# Nanobody design against a Pelotomaculum sulfur transfer protein

The target is a sulfur transfer protein from Pelotomaculum.

Target sequence: MVTVKLHTFLKKYHPAGGEVNRIEYRKGMTVQEVLEHLGLDAGAVGLILVNSRLARANCELAEGDAIDLYPVFGGG

Starting nanobody (VHH), numbered sequentially along the chain: EVQLVESGGGQVETGGSLRLSCQASGSIDSIDFTAWFRQRPGKEREFVATISSEDGSRTYGSSVKGRFTISRDNAKSTVYLQMNSLKPEDTAVYYCYAKGRLGGSWGQGTQVTVSS

This is the structural model for those sequences.
Amino acid sequence: MVTVKLHTFLKKYHPAGGEVNRIEYRKGMTVQEVLEHLGLDAGAVGLILVNSRLARANCELAEGDAIDLYPVFGGG
Amino acid sequence: EVQLVESGGGQVETGGSLRLSCQASGSIDSIDFTAWFRQRPGKEREFVATISSEDGSRTYGSSVKGRFTISRDNAKSTVYLQMNSLKPEDTAVYYCYAKGRLGGSWGQGTQVTVSS
């Protein structure tokens, strides 16, 4: 399992649940696949953290990883 | 492009306080948010706090929540990190990061050392 928190989206710009999301881990799974699972466009995500470290969408995940997603802010 | 210069680092005793500054220059209107990260000895760079350029929304890493405060002075194009109740575990190089529509930029980092 990997866990995903959606920040700011829920409070400011996007309707929908903002709680921790748990997604079944698959070997080779990337942050990009997590975004697609949640219905998020990569262009709408401004900051990606994997285990509190800055990451890119192509970052490969490991079992038990914690992901935090922050939106692009400012209308772009 | 955006240039970031950190300052305010130094040495302080446990329980003490420091205020870090991150001054931005260049294409500052492109910045969507500014964040602080830190790199503890032997560790990867980790998230500390972020502030939105549009509405000032703030978020903190769990290890610093309640002790650190991020703020912004738009007239000076400067983002601050007020660090209170400092612990030896807060010893790190602190980096400013700003990201906007043209990508992200890092500052050079400023050393914070908390002695027992």

All structures and binding outcomes described here come from computation, with no experimental measurements behind them.

## S52R

The first mutant replaces serine 52 in the binder's CDR2 with a long, positively charged arginine. The starting design has no reliable placement on the target, so the serine has no contacts to report. The change is predicted to destabilize the complex. The mutant's placement is also uncertain, leaving no structural explanation, and the starting design remains the parent sequence.

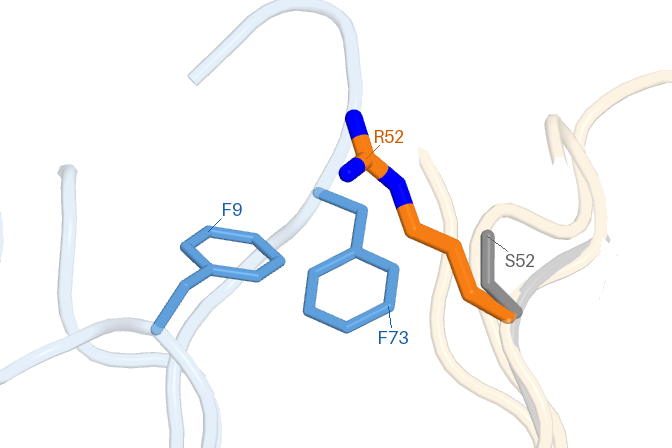
S52R near target F9 and F73, with the old binder laid onto the new pose, the old side chain in gray, the new one in orange and target residues in blue. Only one of the repeated predictions is pictured each time, with dashes for its possible hydrogen bonds; the text goes by what most predictions agree on, which may be fewer bonds.

## S52N

The same binder serine, with no known partner, becomes a neutral, polar asparagine. By the model, this mutant is about as likely to bind as the parent sequence. It still lacks a settled pose, and the change is not kept.

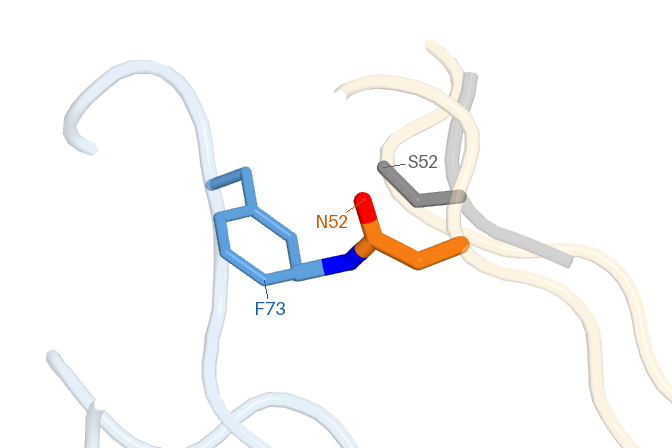
S52N beside target F73.

## D32Q

In CDR1, binder D32, whose contacts are likewise undefined, becomes glutamine. Predicted stability is essentially unchanged. Removing this negative charge is not enough to define an interface, and the aspartate stays.

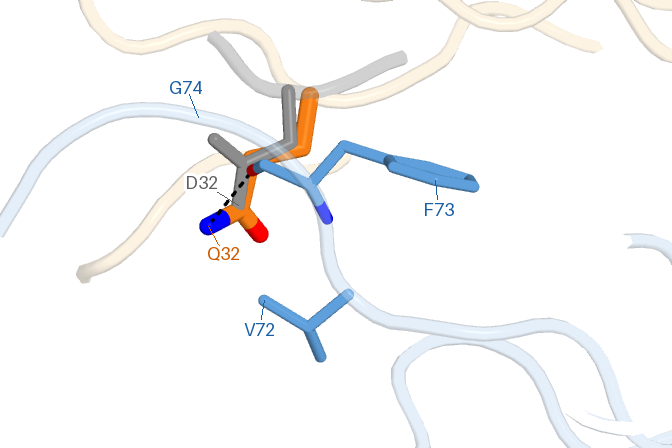
D32Q with target V72, F73 and G74.

## D32P+S57P+Y97R

This mutant puts prolines into CDR1 and CDR2 and an arginine into CDR3, replacing three binder residues with no assignable contacts. It is less likely to bind, by the model, and is dropped. Proline restricts the shapes a loop can take, but with three changes and no dependable pose, the cause cannot be identified.

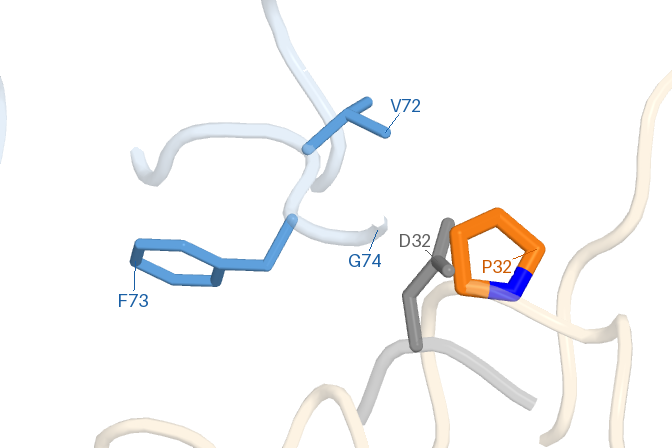
The D32P change near target V72, F73 and G74.

## T59V

Binder T59 in CDR2, also without established contacts, becomes valine, trading a hydroxyl for a methyl group. The model predicts a less stable complex. The binder's position remains unresolved, so contacts cannot explain the loss, and threonine is retained.

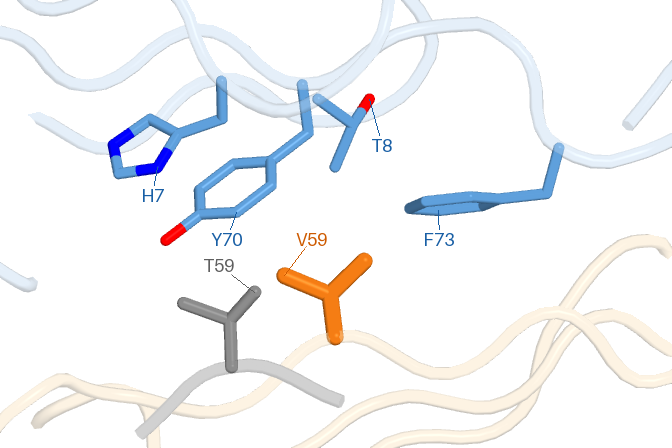
T59V with target H7, T8, Y70 and F73.

## S52D

Binder S52, still with no defined partner, becomes a negatively charged aspartate. This change is predicted to destabilize the complex and is discarded. Both charges fare worse here than serine or asparagine, which may mean that the position prefers a neutral residue, though no trustworthy pose supports the idea.

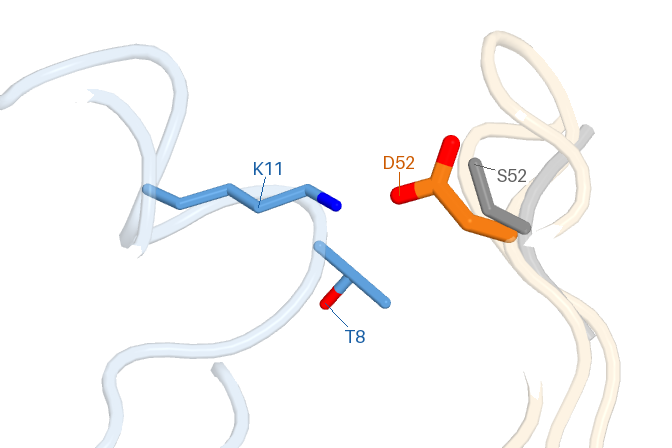
S52D near target T8 and K11, with the old binder laid onto the new pose.

## D32F+E54S+T59E

Three binder residues without defined contacts change together: D32 in CDR1 becomes phenylalanine, while E54 and T59 in CDR2 become serine and glutamate. The mutant is more likely to bind, by the model, and becomes the parent sequence.

A clear pose now appears, with binder F32 against target V72, binder S54 against target F73 and binder E59 against target Y70. Removing two acidic side chains and adding an aromatic one plausibly suits the hydrophobic pair of target V72 and F73, although no single change can be given the credit.

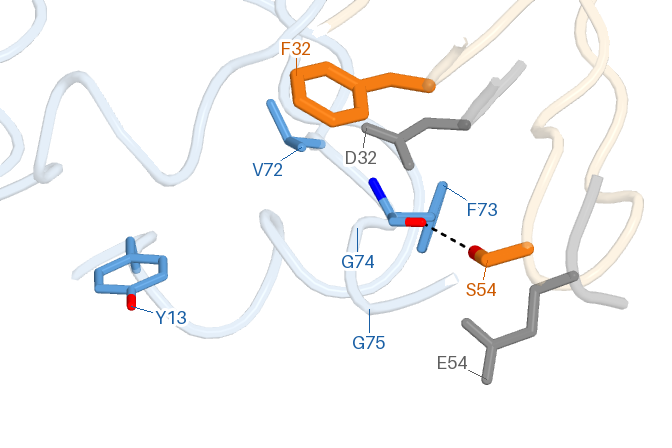
The D32F+E54S changes with target Y13, V72, F73, G74 and G75.

## F32Y

Binder F32 in CDR1, which rests on target V72, gains a hydroxyl by becoming tyrosine. The predicted stability of the complex stays about level. The new ring still meets target V72. Elsewhere, binder E59 gains a hydrogen bond to target T8, while binder F47 loses its packing against target S52. Either ring appears to serve, and the parent sequence keeps phenylalanine.

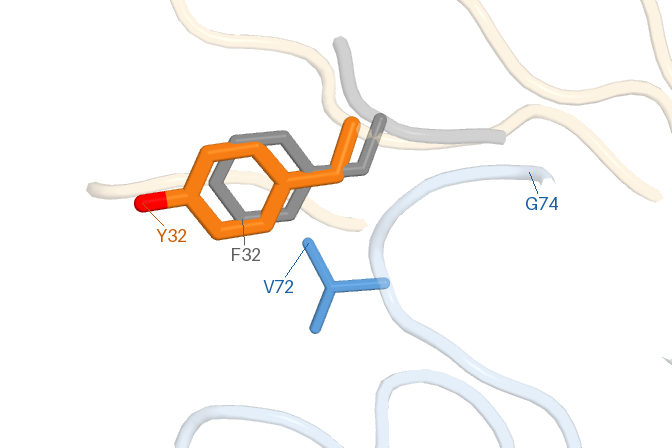
F32Y beside target V72 and G74.

## D55E

Binder D55 in CDR2 lies against target F73, and glutamate lengthens it by one carbon while keeping the charge. The model finds the mutant neither more nor less likely to bind. The glutamate has no persistent target contact, suggesting that the aspartate's contact with target F73 contributes little at this stage. The change is not carried forward.

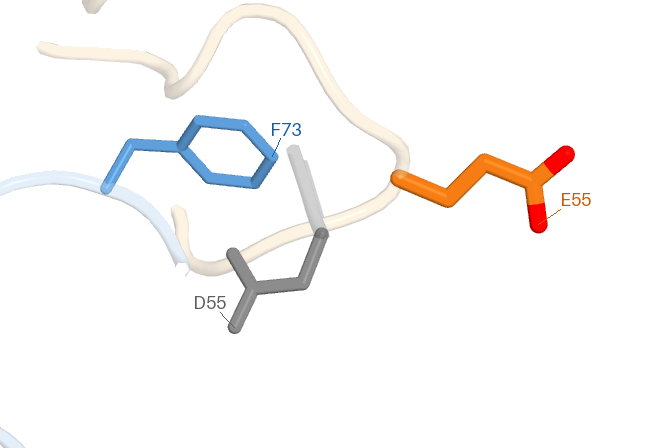
D55E near target F73.

## Y97Q

Binder Y97 in CDR3, which leans on target L54, becomes a smaller, polar glutamine. This is predicted to destabilize the complex severely. The binder can no longer be placed with confidence, so the aromatic ring on the target leucine is probably an anchor for the whole pose. Tyrosine stays.

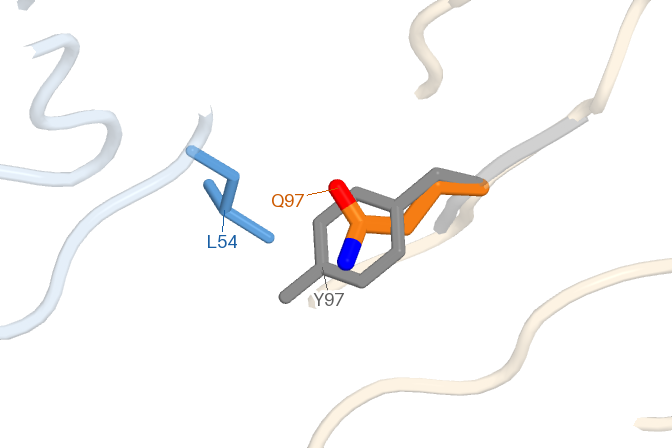
Y97Q near target L54, with the mutant laid onto the pose of the parent sequence.

## F33I

In CDR1, binder F33 contacts target G46 and L47. Replacing it with isoleucine is predicted to stabilize the complex, and the change joins the parent sequence.

Binder I33 touches only target L47. Packing around that leucine shifts, with binder Y97 now reaching it and binder F47 losing contact. A smaller, branched hydrophobic residue may leave room for the tyrosine to settle across target L47 and L54.

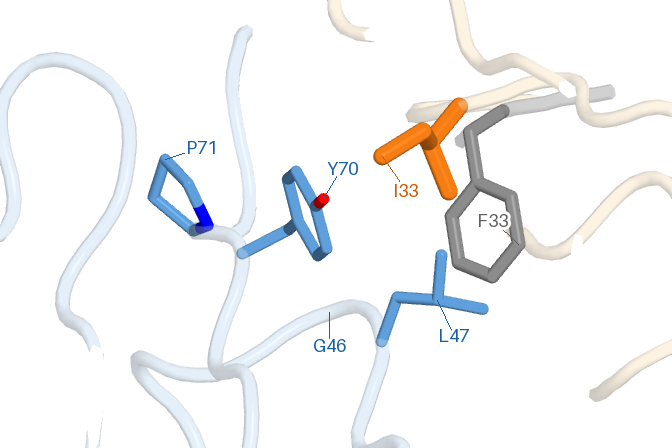
F33I with target G46, L47, Y70 and P71.

## E59G

Binder E59 in CDR2 sits against target Y70, and glycine removes its side chain entirely. By the model, the mutant is more likely to bind, so it becomes the parent sequence.

Binder G59 only grazes target Y70, but its neighbors gain contacts: binder F47 now meets target L47 and Y70, and binder T50 reaches target L47. The likely benefit is space for these surfaces to close together, which the branched valine tried earlier would not have offered.

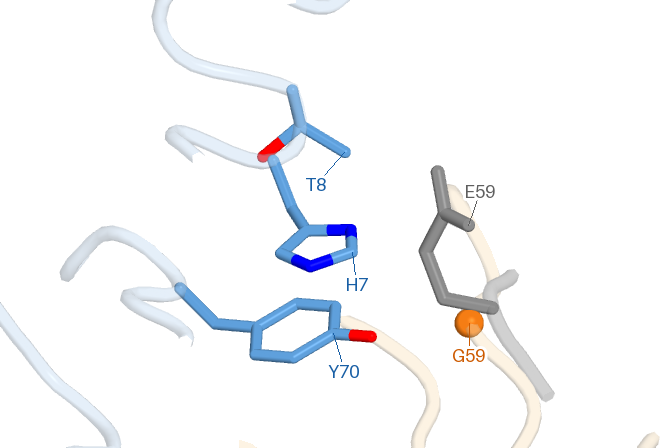
E59G with target H7, T8 and Y70.

## F32Y with I33 and G59 in place

Binder F32 now touches target G46 as well as V72, and is again changed to tyrosine. The model sees no appreciable difference in stability. Tyrosine keeps both contacts, so the ring seems to do the work and the hydroxyl adds little. Phenylalanine is retained.

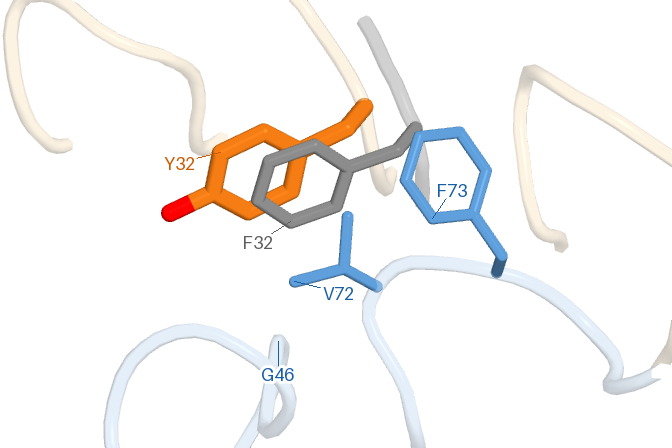
F32Y with target G46, V72 and F73.

## Y97W

Binder Y97 in CDR3, now spanning target L47 and L54, becomes the larger aromatic tryptophan. The mutant is far less likely to bind, by the model, and is set aside.

Tryptophan keeps the contact with target L47 but loses target L54, and binder F32 comes away from target G46. The bulkier ring probably cannot fit where tyrosine does. Together with Y97Q, this suggests that the site needs an aromatic ring of a particular size.

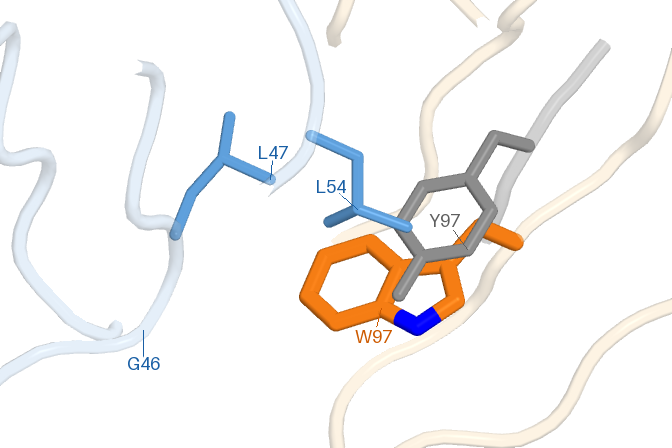
Y97W with target G46, L47 and L54.

## S52N with F32, I33, S54 and G59 in place

Binder S52 in CDR2 makes no lasting contact with the target in the current pose. Changing it to asparagine is predicted to stabilize the complex greatly, and this mutant becomes the parent sequence.

Binder N52 hydrogen bonds to the backbone of target P71 and V72, and binder D55 gains a hydrogen bond to the backbone of target G76. The amide apparently reaches backbone groups that serine is too short to engage. The same change makes no real difference in the starting design, so its value probably depends on the other changes first positioning the loop.

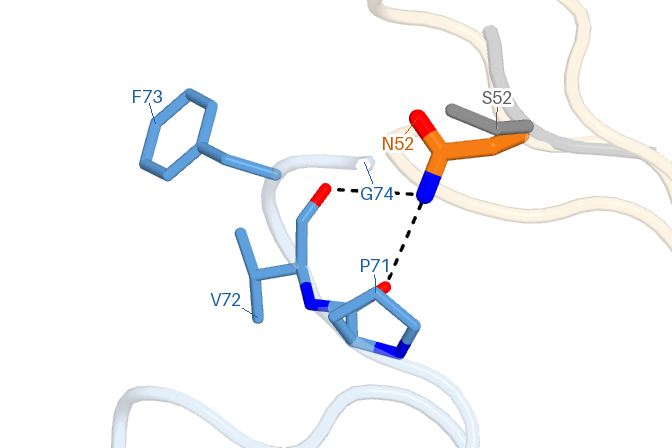
S52N with target P71, V72, F73 and G74.

## I33H+S54N+Y97K

This mutant changes one residue in each CDR. In the parent sequence, binder I33 touches target L47, binder S54 lies against target F73 and hydrogen bonds to the backbone of target G74, and binder Y97 covers target L47 and L54. The combination is predicted to destabilize the complex strongly and is not kept.

Binder H33 contacts target L47 and Y70 and hydrogen bonds to the backbone of target P71. However, binder N54 merely brushes target F73 and G74, and binder K97 retains only target L54. Binder F47 also loses target L47, and binder D55 loses its bond to target G76. A charge beside the leucines and a looser hold on the target's tail are both plausible causes, but their effects cannot be separated.

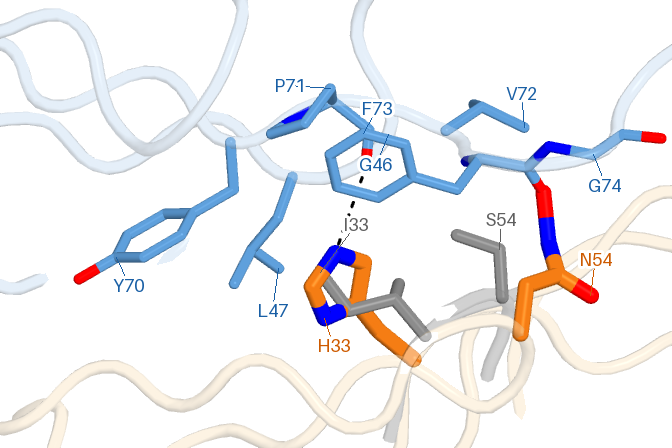
The I33H+S54N changes with target G46, L47, Y70, P71, V72, F73 and G74.

## Final design: D32F+F33I+S52N+E54S+T59G

The best design carries five changes, with position 59 reaching glycine by way of glutamate. By the model, it is far more likely to bind than the starting design, and its interface is predicted with confidence.

Final sequence: EVQLVESGGGQVETGGSLRLSCQASGSIDSIFITAWFRQRPGKEREFVATINSSDGSRGYGSSVKGRFTISRDNAKSTVYLQMNSLKPEDTAVYYCYAKGRLGGSWGQGTQVTVSS

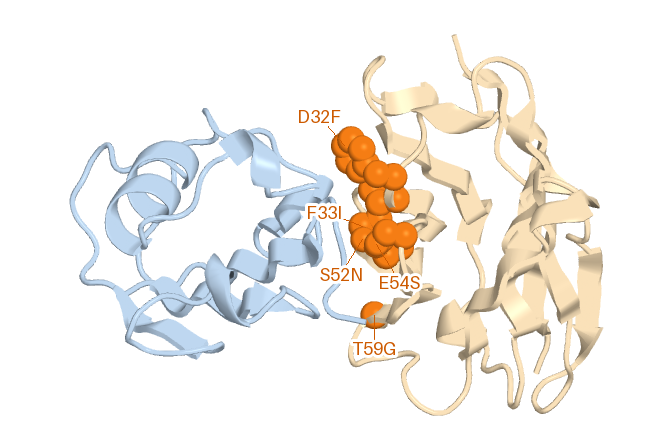
The whole final complex, with the target in pale blue, the binder in pale orange and side chains that differ from the start as orange spheres.

## What the predictions favor

The predictions favor closely fitted hydrophobic cover for the target's strand residues L47, L49, L54 and Y70. On the binder, this means tyrosine at 97, isoleucine in preference to phenylalanine at 33, and glycine at 59, which seems to let F47 and T50 approach. The binder's framework contributes too: F37, F47 and W106 supply aromatic packing, F47 shares a backbone hydrogen bond with target S52, and binder E44 forms a salt bridge with target R53. These framework positions are not tested by any mutant.

Along the target's tail, from P71 to G76, the model favors short polar side chains that hydrogen bond to the backbone. Binder N52 has the clearest support, accompanied by S54 and D55. At binder position 32, phenylalanine and tyrosine cover target G46 and V72 about equally well.

The main thing to avoid is replacing binder Y97, since both a smaller polar residue and a larger aromatic one are predicted to destabilize the complex badly. Bulk at binder position 59 also looks unfavorable, as does charge at 52, although that last result comes only from designs without a reliable pose.